User: The target is a Rap1a immunity protein domain-containing protein from Tritonibacter mobilis, possibly just one domain of it.
Target sequence: MCVAFLFSGTLVSAGSISGNDLLEGCEADNPIGVERGFCLGFIMGAVDGLKWGALRGIQLVKPDEFDSESYNAITDLALQTCPPDGVENGQIVDIVVQYLAANPQARHNSARALIQLALSESFPCF
Starting antibody Fv: VH: QVQLQHSGGGLEQPGGSLRISCAASGFTNNHGVMSWVRQAPGKGLQWVSTIYYFSDDGHYADSVRGRFTVSRDTSKNMVYLQMNSLRVEDTALYYCVKHDHSSQFWGQGTLVTVSS VL: DIQMTQSPATLSVSPGETVTLSCRASQSVNGRLAWYRHKAGQAPMILVSGILSQQSGAPARFSGSGYGTEFTLTITSLQSEDFAVYYCLQFKTSLHTFGQGTKVEVK

A model of the two together, with the target as the first chain:
Amino acid sequence: MCVAFLFSGTLVSAGSISGNDLLEGCEADNPIGVERGFCLGFIMGAVDGLKWGALRGIQLVKPDEFDSESYNAITDLALQTCPPDGVENGQIVDIVVQYLAANPQARHNSARALIQLALSESFPCF
Amino acid sequence: QVQLQHSGGGLEQPGGSLRISCAASGFTNNHGVMSWVRQAPGKGLQWVSTIYYFSDDGHYADSVRGRFTVSRDTSKNMVYLQMNSLRVEDTALYYCVKHDHSSQFWGQGTLVTVSS
Amino acid sequence: DIQMTQSPATLSVSPGETVTLSCRASQSVNGRLAWYRHKAGQAPMILVSGILSQQSGAPARFSGSGYGTEFTLTITSLQSEDFAVYYCLQFKTSLHTFGQGTKVEVK
């Protein structure tokens, strides 16, 4: 199980886990919950990390030019993702899992990159 | 090459029903966001409905809510608009719209005419 | 829901001019606004989305600005294909709404 091996002392960043690893964790039949905790935690952590990374990069370059409205617009642009009001975390997880299942040809790529693609395809900026 | 092929338009009477459809071909994603947009004669554009990625729930303009139902068949890469309780003001050219990656693709439109 | 009001309704201009079109939202749309060009007999074309000035494939002469409730589209050096109707669209909510359109016509 990818989660168990990641904890066993191998230094692996969230960006090195593949779409195959993520899907395996998300589709596990075991009711124990460790694999489900990995699935939810990884996806929501990756979303938060992508937003934080985009925001921090811009704050370091242009610290005096931002207000709270600009921050949201900038993270939308950086992620190419415009979720409408009312989108819930469970919905985001469902979308990512279905995207991975529907795209076997891409699952060898980074899970983080696939999460970003799934969201940008699901919540385009019109 | 990608295509959005419309079918099902035509003439109907007020109170009648009509189903229009849009076939998407050549896209790498069969589960993407699809929308219906219409333009009545001499009027501007109106966003009618959207069905989101892997969602069965449609979102609708107030003027059609409760009368129109958007749906899709992902195995055939089809999107449908079931139009019930038609009114004269539903007369319009109906476009289907599909997002694929960062691009937006529009069909040629199909004319729906509602008149007695 | 969120209402979009465009001004002016009609704009008569000459080729090569620079023009600015306005769009006002009834409440903040947090930069989630797009501009479309609709030429007669063709499907609409998206020009600008969000705070990005251009969409892939859109001419460089189109740029958008605004964030909350007030938005502008600027067209520099108007070309013959730019005589068309322009629409703003808010996509902050799942119920997207267009403005009523601005017709740009030759003087």
Where does the antibody sit?

Advisor: Numbering runs sequentially along each chain. The heavy chain meets the target's helical residues I95, Q98, E121 and S122. The light chain covers the helix from E69 to L77 and the loop around C82, and both chains reach the target's tail, P124 to F126. All structures and binding outcomes here are computed, not measured.

User: The first trial combines heavy-chain F54H with light-chain A34G and S94T. What's the verdict?

Advisor: Neutral, as predicted. In CDR-H2, histidine rests against the target's Q98 as phenylalanine does. Light-chain position 34 still only grazes the target's F126, while T94 sits closer against its P84. Hydrogen bonds from heavy-chain H101 and light-chain S49 disappear. The starting design remains the incumbent.

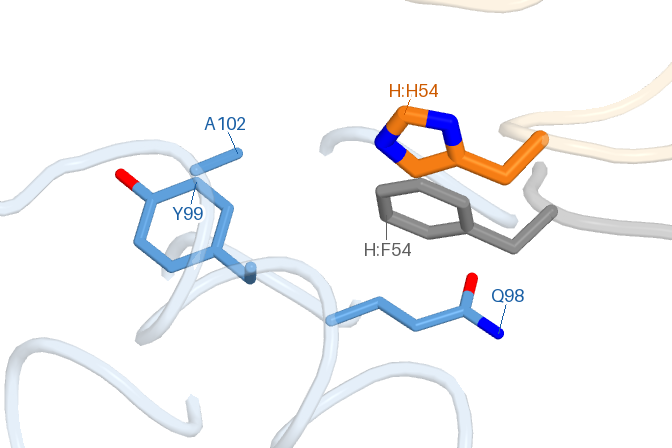
Heavy-chain F54H near target Q98, Y99 and A102, with the old side chain gray, the new one orange and target residues blue. Only one of the repeated predictions is pictured each time, with dashes for its possible hydrogen bonds; some don't hold up in repeat predictions, and the text doesn't count them.

User: Any binding benefit from heavy-chain F54V and H99I with light-chain R32Q?

Advisor: No predicted benefit, and no harm. The pose shifts, and heavy-chain V54 trades the target's Q98 for I95, S122 and F123, while I99 keeps histidine's contacts with P124 and F126. In CDR-L1, glutamine gives up arginine's salt bridge to target D76 but lies against A73 and L77. Gains may offset losses. The incumbent stays.

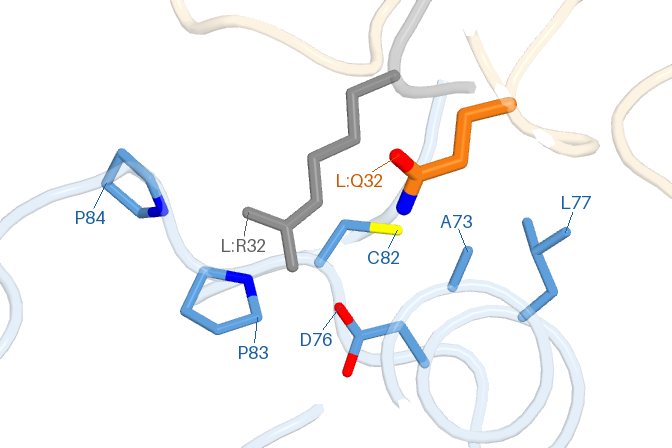
Light-chain R32Q with target A73, D76, L77 and C82.

User: How do heavy-chain H31F and light-chain N30F and R32Y alter recognition?

Advisor: Predicted recognition improves, in a shifted pose. Two CDR1 positions without steady contacts acquire them: heavy-chain F31 meets the target's Q98 and E121, and light-chain F30 covers E69, S70 and A73. Light-chain Y32 replaces the D76 salt bridge with a hydrogen bond and lays its ring against A73, L77 and C82. Broad rings plausibly suit these partly nonpolar surfaces, though no single mutation can take the credit. All three enter the incumbent.

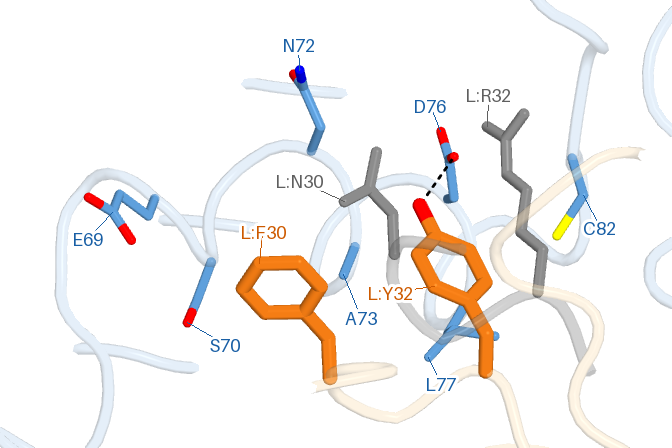
Light-chain R32Y and N30F with target E69, S70, A73, D76 and L77.

User: Is binding worse or better with heavy-chain Y52N and F54V?

Advisor: Worse, in the prediction. In CDR-H2, Y52 nestles against the target's P84 and F123, whereas asparagine offers only a hydrogen bond to the S122 backbone. V54 keeps target I95 and exchanges Q98 for S122. Since F54V also appears in a neutral trial, losing the tyrosine ring is the likelier cause. Neither is kept.

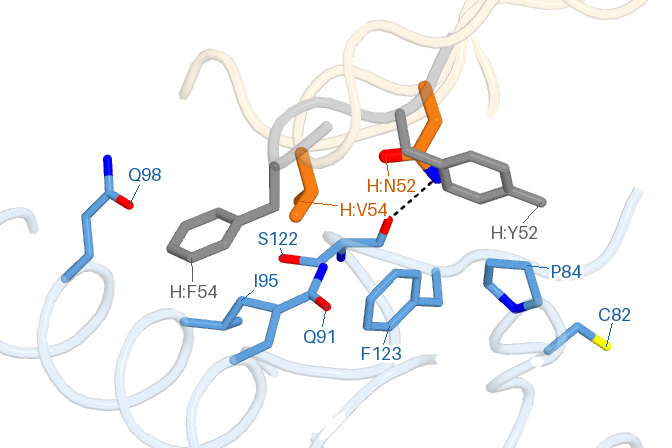
Heavy-chain F54V and Y52N with target P84, I95, Q98, S122 and F123.

User: Do heavy-chain H99L and light-chain I51L cost us anything?

Advisor: No, the design gains predicted binding. In CDR-H3, L99 touches the same target residues as histidine, P124 and F126, and a wholly nonpolar side chain may suit them better. In CDR-L2, L51 keeps target L77 and swaps F66 for A78. Heavy-chain G32 also gains a backbone hydrogen bond with target E121. The contributions can't be separated, and both mutations carry forward.

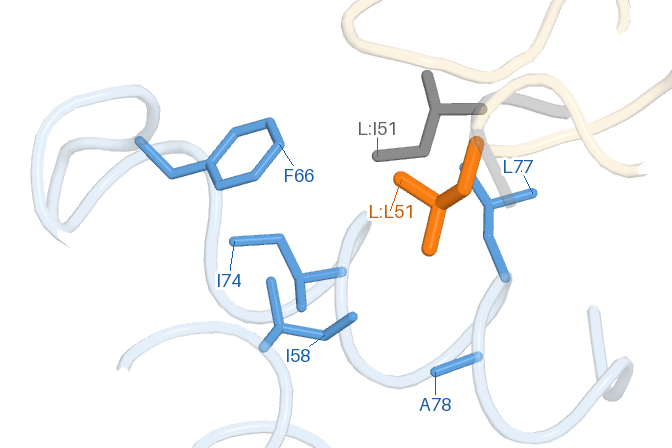
Light-chain I51L with target F66, L77 and A78.

User: What do heavy-chain F54Q and L99I with light-chain Y32W do to binding?

Advisor: They sharply weaken predicted binding. The complex can't be modelled reliably, so the new contacts are unknown. Tryptophan is bulkier than tyrosine and lacks the hydroxyl that can bond to target D76, while glutamine removes a ring from target I95. Either might matter, and isoleucine at heavy-chain 99 is tolerated in an earlier combination. The incumbent stands.

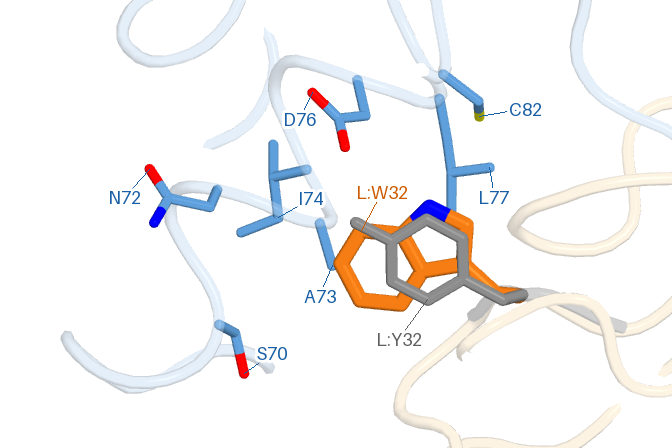
Light-chain Y32W, laid onto the earlier design's pose, near target A73, D76, L77 and C82.

User: Verdict on heavy-chain D100H with light-chain S49A?

Advisor: Predicted to be strongly detrimental. Heavy-chain D100 lies near the target's E121, so removing its negative charge might seem helpful, but histidine makes only faint contact there. In the light-chain framework, A49 touches target F126 but can't make serine's hydrogen bond to its backbone. That bond also vanishes in the neutral first trial, so the contacts don't fully explain the drop. Both are discarded.

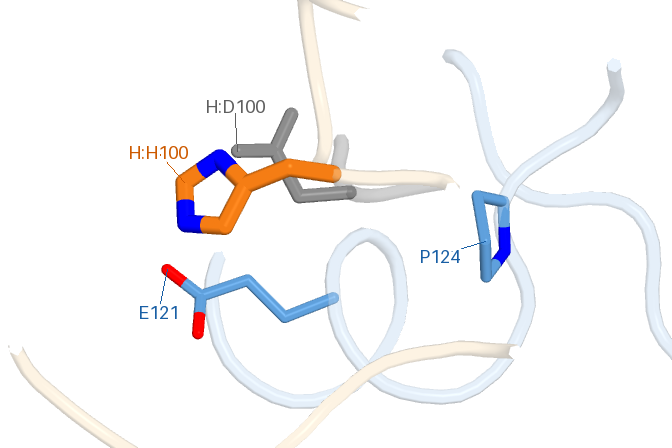
Heavy-chain D100H with target E121 and P124.

User: Any benefit from heavy-chain S55N alone?

Advisor: Yes, a predicted benefit. Serine at this CDR-H2 position has no steady contact, and asparagine just brushes the target's Q91. Neighbouring heavy-chain F54 gains Q91 while leaving Q98 and S122. The loop may settle differently, though such small changes don't clearly account for the gain. S55N joins the incumbent.

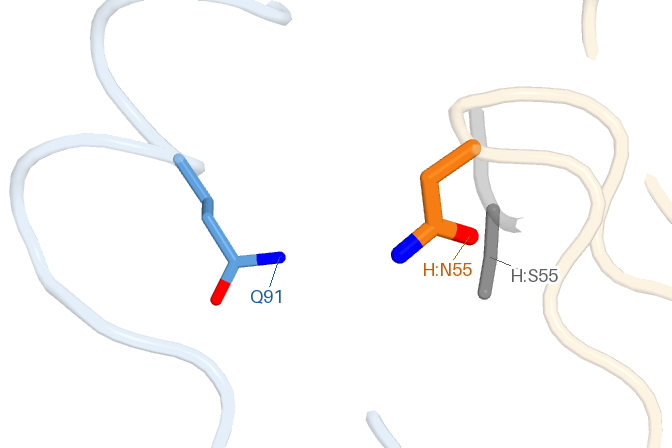
Heavy-chain S55N beside target Q91.

User: How does heavy-chain S102Y alter recognition?

Advisor: Predicted recognition is unchanged. Serine and tyrosine at this CDR-H3 position both merely skim the target's Q80, so the added ring seems to find little to cover. The incumbent keeps serine.

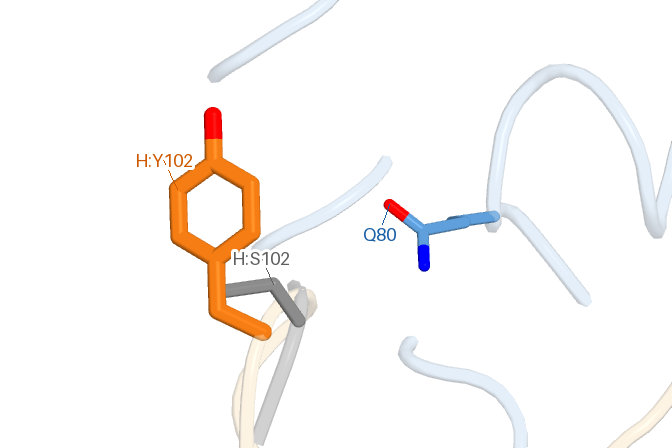
Heavy-chain S102Y beside target Q80.

User: Is binding worse or better with heavy-chain H101G?

Advisor: Neither; predicted binding is about the same. Histidine lies against the target's S120 and E121 and hydrogen-bonds to E121, while glycine is barely in reach of them. Those contacts apparently contribute little overall. The incumbent is retained.

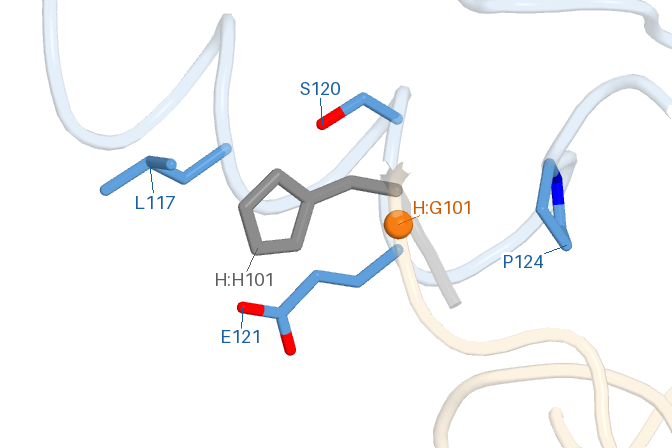
Heavy-chain H101G with target S120, E121 and P124.

User: Do light-chain Y32H, S49G and F91L cost us anything?

Advisor: Yes, much predicted binding is lost. H32 keeps the target's A73 and L77 and bonds to the A73 backbone, but loses D76 and C82. G49 has no steady contact. In CDR-L3, F91 spans target L77, C82, C125 and F126, whereas leucine reaches only F126. Three smaller side chains probably leave this patch underfilled, and none is adopted.

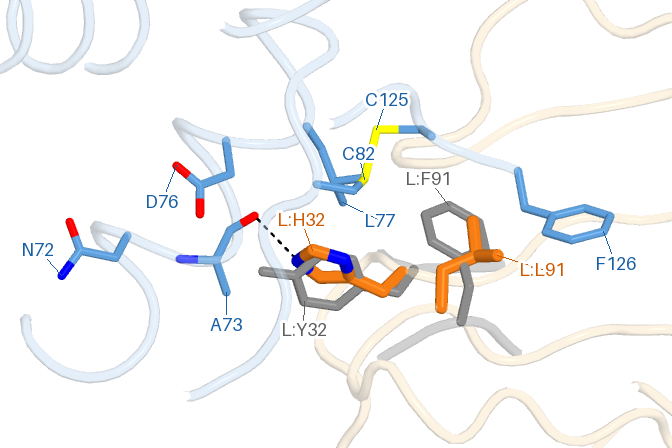
Light-chain Y32H and F91L with target A73, D76, L77, C82, C125 and F126.

User: What does light-chain L51F do to binding?

Advisor: Nothing notable; predicted binding holds steady. Phenylalanine keeps the target's L77, loses A78 and adds I58, F66 and I74. This hydrophobic patch seems to accommodate a ring without rewarding it. Leucine stays in the incumbent.

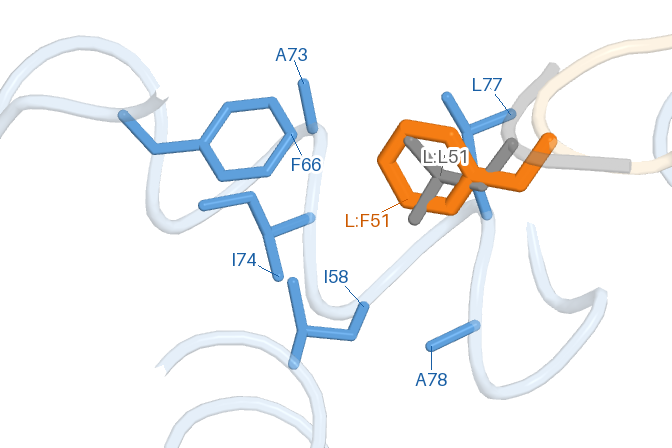
Light-chain L51F with target I58, F66, I74, L77 and A78.

User: Verdict on heavy-chain N55T with light-chain S49K and L89I?

Advisor: Heavily detrimental, by prediction. Heavy-chain T55 loses the faint touch on target Q91, and F54 loses Q91 too. Light-chain K49 bonds to the backbone of target C125 instead of F126, while I89 contacts F126 as leucine does. Every replacement of light-chain S49 accompanies a large drop, which suggests serine fits best, although none is tested alone. The incumbent is unchanged.

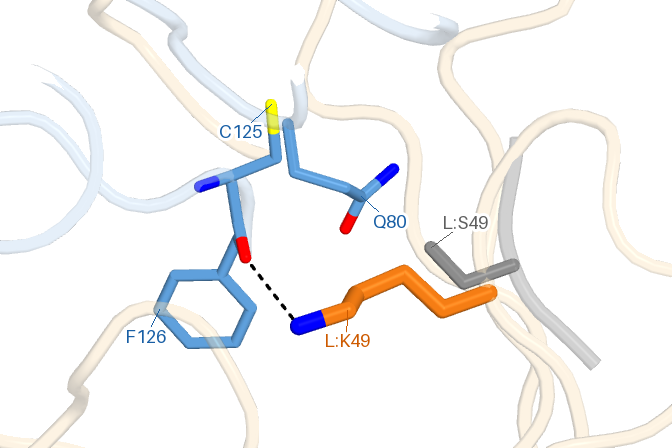
Light-chain S49K with target Q80, C125 and F126.

User: Any benefit from heavy-chain F54Y?

Advisor: No benefit and no harm are predicted. Tyrosine preserves the contacts with target Q91 and I95 and adds a hydrogen bond to D94, which may only repay the cost of displacing water. Phenylalanine stays.

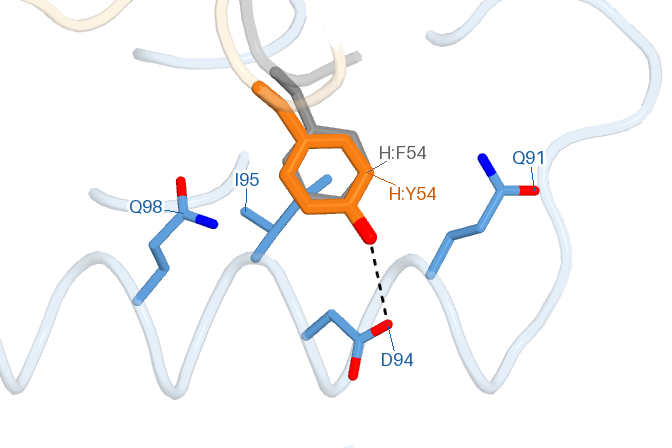
Heavy-chain F54Y with target Q91, D94, I95 and Q98.

User: Which design is best overall?

Advisor: The incumbent carrying heavy-chain H31F, S55N and H99L and light-chain N30F, R32Y and I51L. Its predicted binding is far better than the starting design's, and its interface is modelled with confidence.
Final sequence: VH: QVQLQHSGGGLEQPGGSLRISCAASGFTNNFGVMSWVRQAPGKGLQWVSTIYYFNDDGHYADSVRGRFTVSRDTSKNMVYLQMNSLRVEDTALYYCVKLDHSSQFWGQGTLVTVSS VL: DIQMTQSPATLSVSPGETVTLSCRASQSVFGYLAWYRHKAGQAPMILVSGLLSQQSGAPARFSGSGYGTEFTLTITSLQSEDFAVYYCLQFKTSLHTFGQGTKVEVK

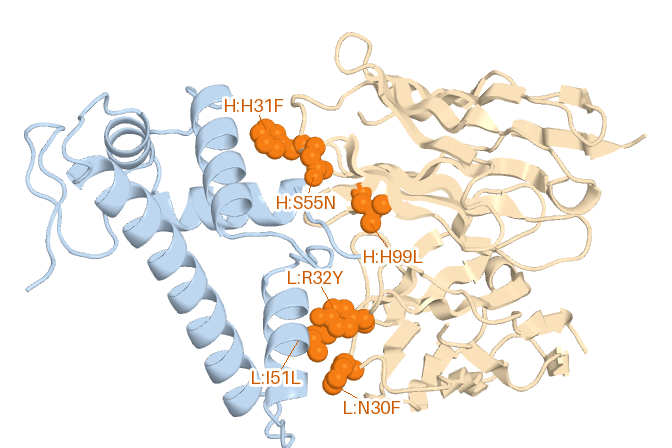
The final complex, with the target pale blue, the binder pale orange and side chains that differ from the start as orange spheres.

User: What does this target want from a binder?

Advisor: The predictions favor aromatic cover on its helices: light-chain F30 and Y32 along target E69 to L77, with tyrosine bonding to D76, and heavy-chain F31 against Q98, Y99, A102 and E121. Around the target's tail, they favor rings at heavy-chain 52 and light-chain 91, leucine at heavy-chain 99, and a small hydrogen-bonding serine at light-chain 49. Light-chain 51 suits leucine or phenylalanine against target L77. Most of these preferences come from combined mutations, while asparagine at heavy-chain 55 is the one gain shown in isolation.

They argue against shrinking heavy-chain Y52 or light-chain F91, and against replacing light-chain Y32 or S49 or heavy-chain D100, again with the blame shared. Heavy-chain 101 and 102 tolerate the changes tried, and extra bulk or another hydrogen bond does not by itself improve predicted binding.